The target is the bacterial ribosomal silencing factor RsfS.

Target sequence: MSTSDSRSREKRPARKVAAAGGAGKPVADASSAELAREAAQHALAKKAEDLVVLDLRTLSPIADFFVIATGLSDVHVRAIADSVQEGLLAGSRRAKPWHLEGNDTLRWVLLDYVTVVVHVFQRGTREYYGLERFWGDAPREEIADAPGGAGGAA

Starting binder: QLPPAYEMLFIFMKLLIYRLPRDKELVRRAAEEILERLKGIAKGGGAITREELDEFIREAIEVLRRFGIEPPPEEELKRIFSRFAEQ

Every structure and binding effect described here is a computer prediction, not a measurement.

## Mutant 1: position 18

Q: In the binder's first helix, Tyr18 rests on the target's His99. What happens if we change tyrosine 18 to arginine?

A: The edit is predicted to impair binding. No reliable pose emerges, but a flexible, charged chain may be a poor substitute for a ring against histidine.

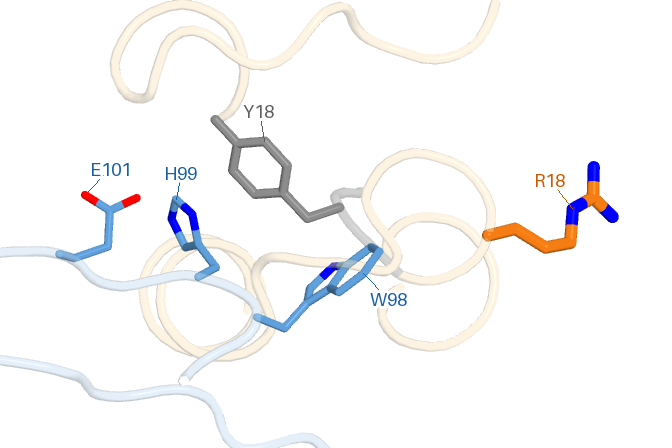
Tyrosine 18 (gray) to arginine (orange), overlaid on the baseline pose, with target Trp98, His99 and Glu101 in blue. Only one of the repeated predictions is pictured each time, with dashes for its possible hydrogen bonds; some don't hold up in repeat predictions, and the text doesn't count them.

## Mutant 2: position 12

Q: Phe12, on the same helix, nestles among the target's Ile62, Phe66, His119, Leu131 and Trp135. How does phenylalanine 12 to leucine fare?

A: Predicted binding suffers, and the binder's placement becomes uncertain. Leucine is hydrophobic too, but this aromatic patch may prefer a flat ring.

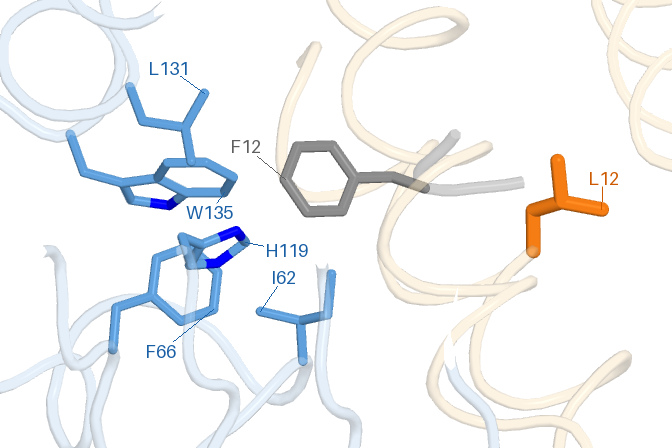
Phenylalanine 12 to leucine, overlaid on the baseline pose near target Phe66 and Trp135.

## Mutant 3: position 30

Q: The second helix's Ala30 meets the target's Pro61 and Ile62. What about alanine 30 to isoleucine?

A: This is predicted to impair binding, with no dependable pose. A branched side chain may crowd the target's loop.

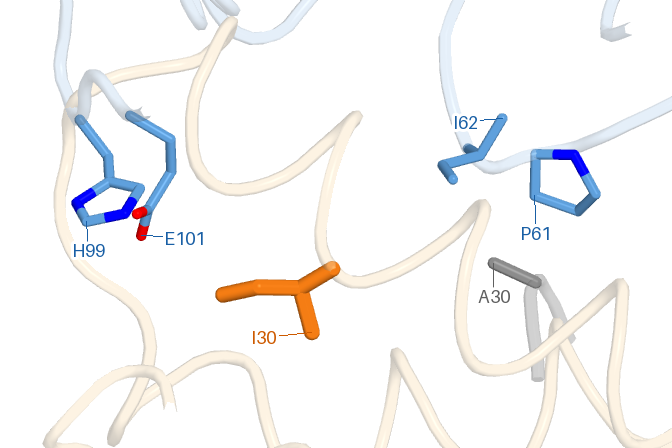
Alanine 30 to isoleucine, overlaid on the baseline pose near target Pro61 and Ile62.

## Mutant 4: position 30 again

Q: Against the same target Pro61 and Ile62, what does alanine 30 to aspartate do?

A: It too is predicted to impair binding and leaves the pose unresolved. Both replacements outsize alanine, suggesting tight space, and aspartate also brings charge to a nonpolar surface.

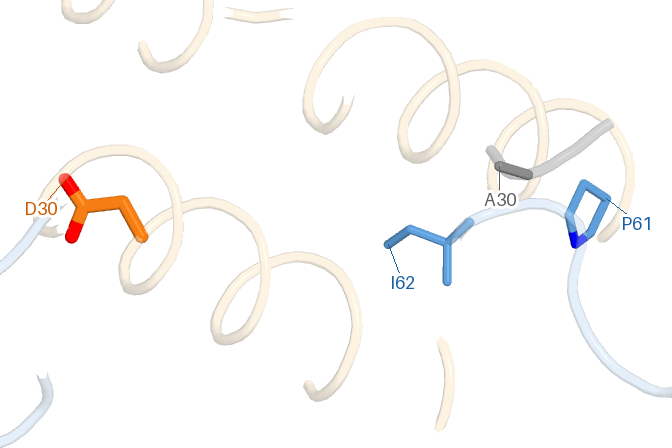
Alanine 30 to aspartate, overlaid on the baseline pose near target Pro61 and Ile62.

## Mutant 5: position 7

Q: Glu7, in the first helix, lies against the target's Tyr129 and hydrogen bonds to it. What follows from glutamate 7 to threonine?

A: The edit is predicted to improve binding greatly, and this mutant becomes the baseline. Thr7 still touches Tyr129, without the hydrogen bond, and the binder shifts. Its Lys24 now bonds to the backbone of target Trp98, while its fourth helix brings Ile80 to Pro61 and Arg83 to Phe134. Binder Phe12, Arg22 and Arg29 lose contact with His119, Trp98 and Pro61, respectively. The gain may come from this reseating more than from threonine's own contact.

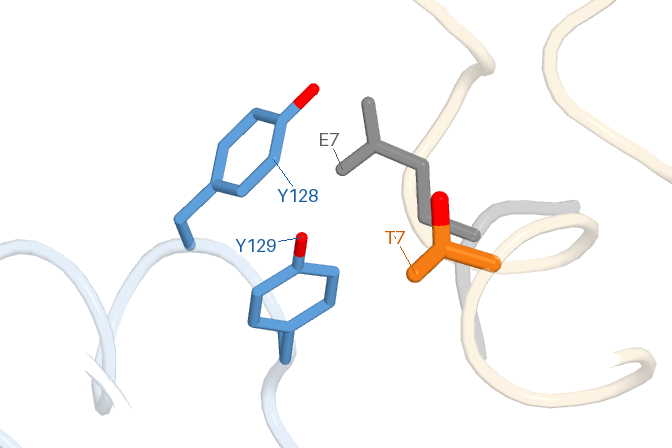
Glutamate 7 to threonine, beside target Tyr128 and Tyr129.

## Mutant 6: position 83

Q: Binder Arg83 leans on the target's Phe134 and Trp135, hydrogen bonds to Phe134's backbone and forms a salt bridge with Asp137. What if we change arginine 83 to tyrosine?

A: Predicted binding drops sharply. Tyrosine keeps the aromatic contacts but loses the hydrogen bond and salt bridge, so those polar links probably matter.

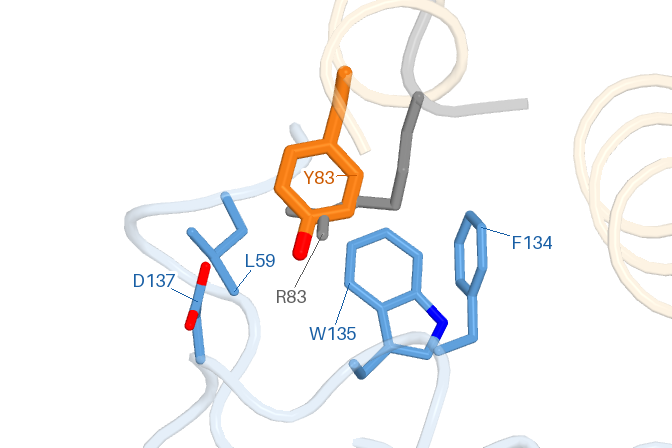
Arginine 83 to tyrosine, with target Phe134, Trp135 and Asp137.

## Mutant 7: positions 4 and 19

Q: In the first helix, Pro4 touches the target's Tyr128 and Tyr129. Arg19 pairs with target Asp112 and hydrogen bonds to the backbones of Ile62 and Val114. What comes of proline 4 to phenylalanine plus arginine 19 to isoleucine?

A: Together they are predicted to impair binding severely, and no trustworthy pose remains. Isoleucine cannot make arginine's polar links, and phenylalanine adds bulk, but the blame cannot be divided.

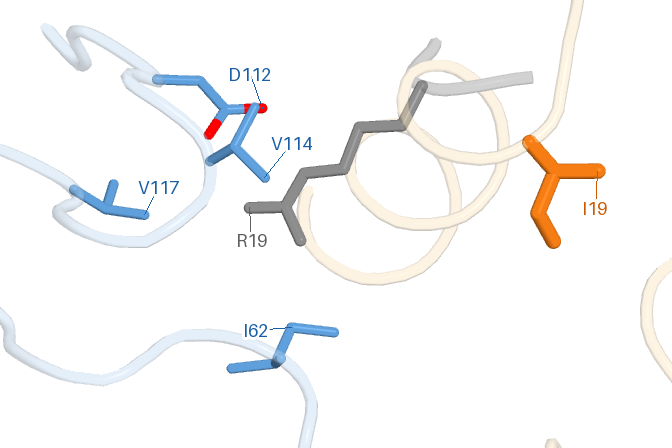
Arginine 19 to isoleucine, overlaid on the baseline pose near target Ile62, Asp112 and Val114.

## Mutant 8: positions 12 and 66

Q: Phe12 now touches the target's Phe66 and Trp135, while the binder's Arg66, in its third helix, has no lasting target contact. How about phenylalanine 12 to methionine with arginine 66 to glutamate?

A: A large loss of binding is predicted, without a convincing pose. The missing ring would echo the leucine result, though the charge reversal could also contribute.

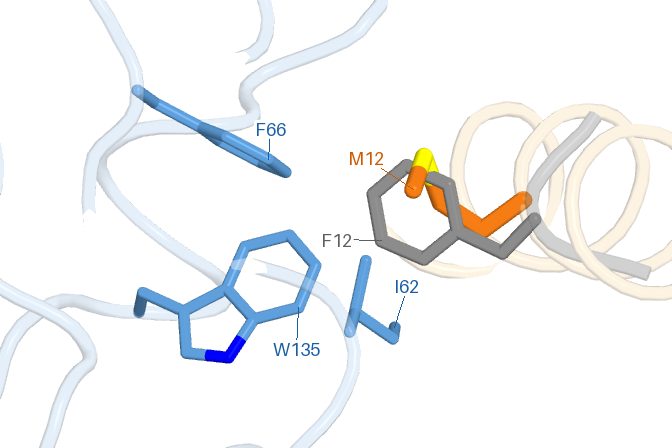
Phenylalanine 12 to methionine, with target Ile62, Phe66 and Trp135.

## Mutant 9: position 18 again

Q: Binder Tyr18 still touches target His99. What does tyrosine 18 to arginine do in this baseline?

A: Again it is predicted to impair binding. The pose shifts, and Arg18 contacts the target's Trp98, pairs with Asp112 and bonds to the backbones of Ile62 and Val114. Binder Leu15 trades target Leu110 and Asp112 for Ile62, Phe66 and Val117, and binder Lys14 stops resting on Glu101. The new links apparently do not repay the lost ring and the rearrangement.

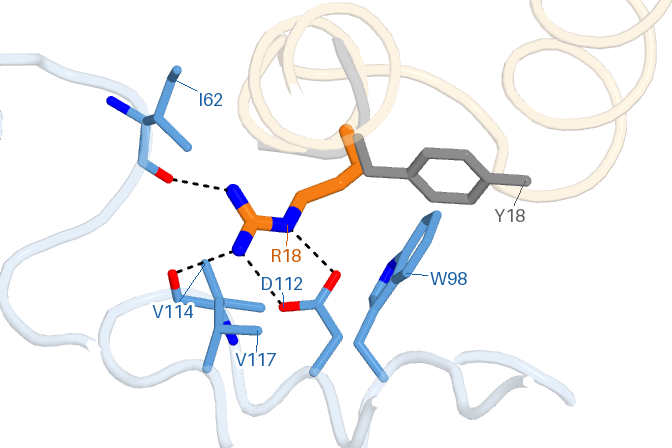
Tyrosine 18 to arginine near target Trp98 and Asp112, with the old binder overlaid on the new pose.

## Mutant 10: position 15

Q: Leu15, in the first helix, sits against the target's Leu110 and Asp112. What is the effect of leucine 15 to isoleucine?

A: Predicted binding hardly moves, so leucine stays. Isoleucine keeps only the Leu110 contact, and its similar size and greasiness seem sufficient.

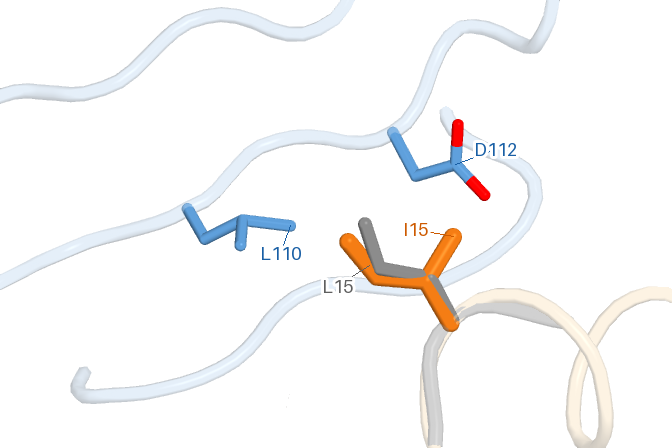
Leucine 15 to isoleucine near target Leu110 and Asp112, with the old binder overlaid on the new pose.

## Mutant 11: position 14

Q: Next door, binder Lys14 forms a salt bridge with the target's Glu101. What happens with lysine 14 to glutamine?

A: The edit is predicted to impair binding badly, leaving the pose in doubt. Glutamine is polar but neutral, which suggests that the positive charge counts.

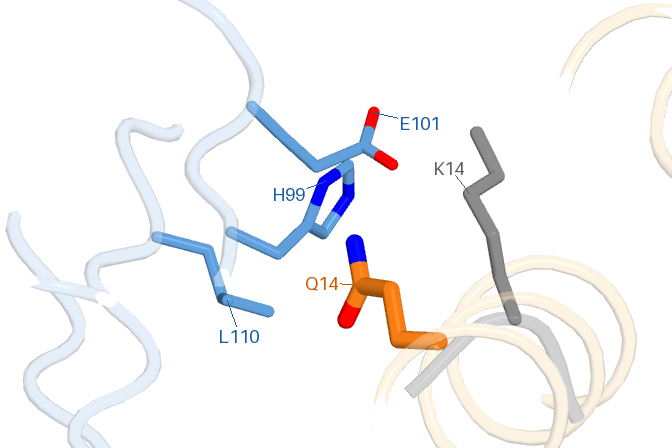
Lysine 14 to glutamine, overlaid on the baseline pose near target His99, Glu101 and Leu110.

## Mutant 12: position 15 again

Q: Binder Leu15 touches target Leu110 and Asp112. How does leucine 15 to tryptophan compare?

A: Binding is predicted to be much weaker. Tryptophan keeps both neighbors, adds the target's Phe66, Val117 and His119, and hydrogen bonds to Asp112, but binder Pro4 loses target Tyr129. The bulky ring may lever the helix out of place, so more contacts need not mean a better fit.

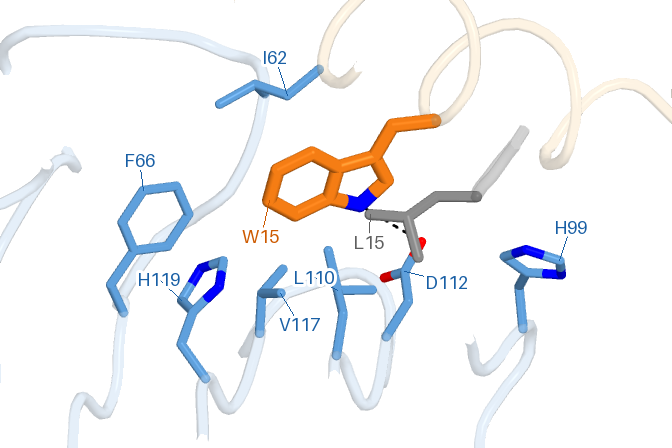
Leucine 15 to tryptophan, among target Phe66, Leu110, Asp112, Val117 and His119.

## Mutant 13: positions 14 and 18

Q: Binder Lys14 pairs with target Glu101, and Tyr18 meets target His99. What about lysine 14 to methionine together with tyrosine 18 to arginine?

A: The pair is predicted to impair binding heavily. In a shifted pose, Met14 finds no stable partner, Arg18 rests on target Trp98, and binder Leu15 leaves Asp112. The arginine edit alone cost less, again pointing to the value of lysine's charge.

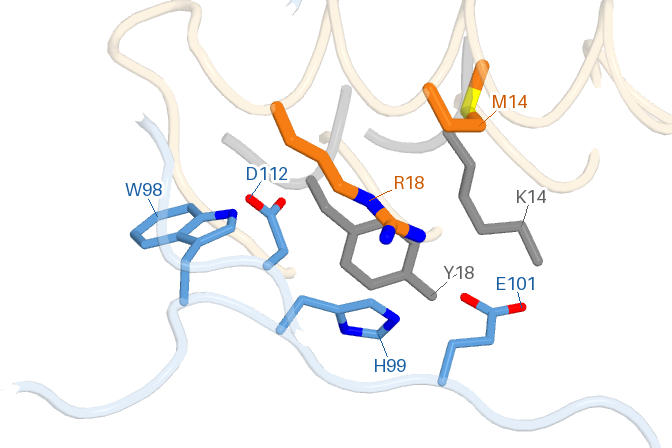
Lysine 14 to methionine and tyrosine 18 to arginine, with target Trp98, His99 and Glu101.

## Mutant 14: positions 12 and 21

Q: Binder Phe12 touches target Phe66 and Trp135, while Pro21, in the loop after the first helix, makes no consistent contact. What results from phenylalanine 12 to histidine plus proline 21 to alanine?

A: The combination is predicted to improve binding and becomes the baseline. His12 keeps both aromatic neighbors, adds target Ile62 and hydrogen bonds to Trp135, while Ala21 grazes Trp98. As the pose shifts, binder Met8 gains Trp108, Leu15 gains Ile62 and Phe66, and Arg83 no longer leans on Phe134.

Unlike leucine or methionine, histidine retains a ring, and it adds polarity. Removing proline could also loosen the loop, however, so neither edit can claim the credit.

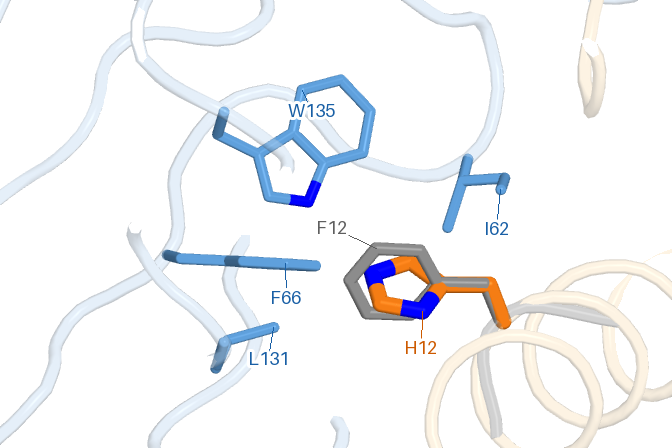
Phenylalanine 12 to histidine near target Ile62, Phe66 and Trp135, with the old binder overlaid on the new pose.

## Mutant 15: position 76

Q: Glu76, in the fourth helix, has no regular partner on the target. What does glutamate 76 to arginine do?

A: Predicted binding is essentially unchanged, and the edit is dropped. Arg76 only brushes target Pro61, and binder Arg83 regains its contact with Phe134. Charge seems unimportant at this fringe position.

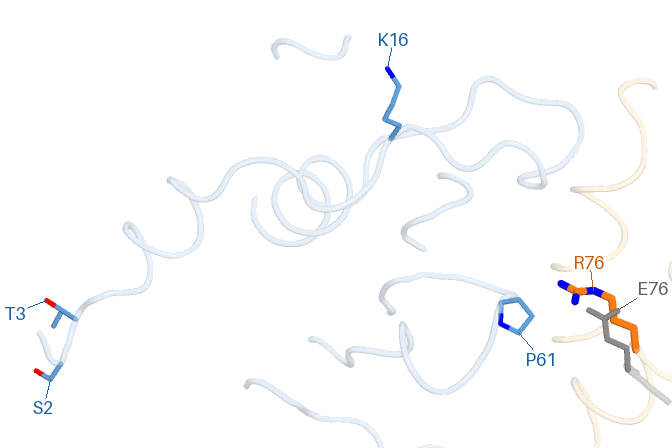
Glutamate 76 to arginine, with target Pro61, Ser2, Thr3 and Lys16.

## Mutant 16: position 22

Q: The binder's loop residue Arg22 skims target Trp98. How about arginine 22 to lysine?

A: No real change in binding is predicted, so the baseline stands. Lysine preserves both the charge and the glancing contact.

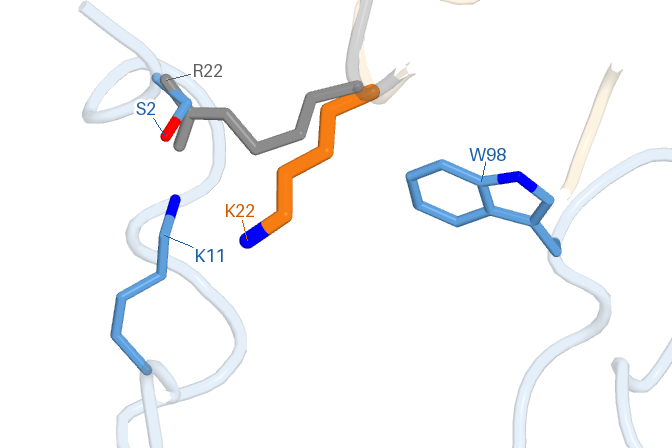
Arginine 22 to lysine near target Trp98, with the old binder overlaid on the new pose.

## Mutant 17: position 79

Q: Arg79, in the fourth helix, makes no sustained target contact. What follows from arginine 79 to histidine?

A: Binding is predicted to stay level, and arginine is retained. Histidine does not engage the target either, which probably explains the indifference.

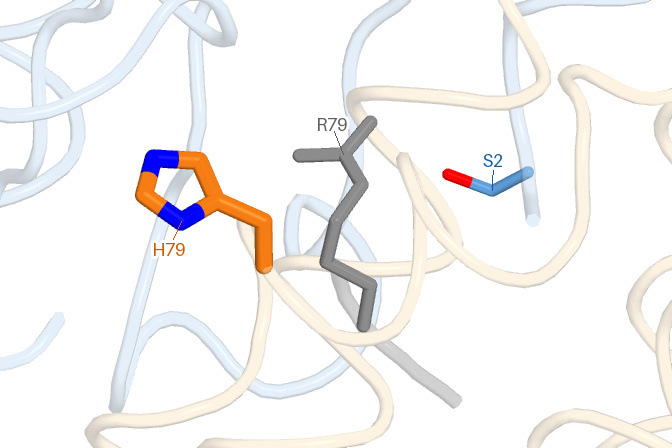
Arginine 79 to histidine, with target Ser2.

## Mutant 18: position 80

Q: Binder Ile80 lies against the target's Pro61 and Ile62. What happens with isoleucine 80 to leucine?

A: The prediction is for similar binding, so isoleucine remains. Leucine touches target Ser60 and Pro61 instead, apparently covering this loop about equally well.

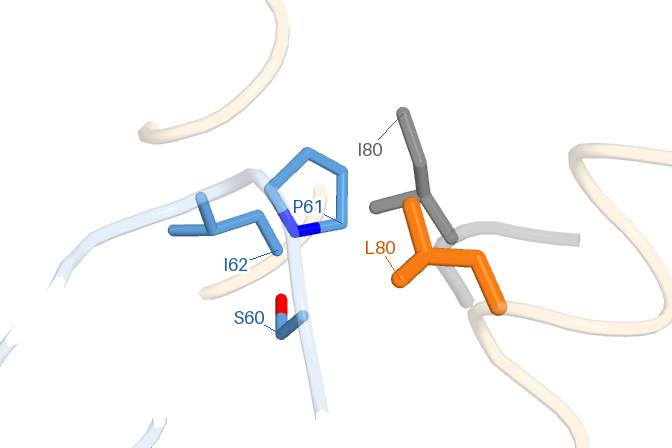
Isoleucine 80 to leucine, against target Ser60, Pro61 and Ile62.

## What the target wants

The best design is mutant 14, which carries glutamate 7 to threonine, phenylalanine 12 to histidine and proline 21 to alanine. It has a confidently modeled interface and is predicted to bind far better than the starting binder.

Final binder: QLPPAYTMLFIHMKLLIYRLARDKELVRRAAEEILERLKGIAKGGGAITREELDEFIREAIEVLRRFGIEPPPEEELKRIFSRFAEQ

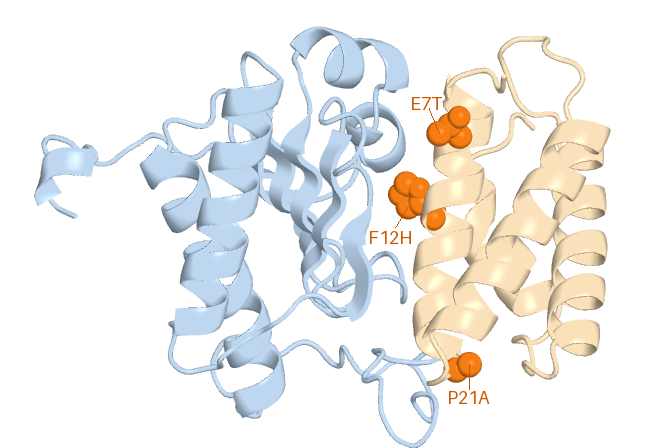
The final complex, with the target pale blue, the binder pale orange and the changed side chains as orange spheres.

The predictions favor a first helix that covers the target's hydrophobic surface. Binder Pro4, Thr7, Met8 and Ile11 lie along the target's Tyr128, Tyr129 and Trp108, with threonine preferred to glutamate at 7. Binder position 12 appears to need a ring against Phe66 and Trp135, position 15 a medium-sized aliphatic chain, and position 18 tyrosine rather than arginine beside Trp98 and His99. The fourth helix takes over from the second in covering the target's Pro61, Ile62 and Phe134, using binder Ile80, Phe81 and Phe84.

They also favor positive charges facing the target's acids: binder Lys14 with Glu101, Arg83 with Asp137 and, though never edited alone, Arg19 with Asp112. Avoid neutralizing these, losing the ring at 12, putting tryptophan at 15 or, in the starting pose, enlarging Ala30. The edits at binder positions 22, 76, 79 and 80 make little predicted difference.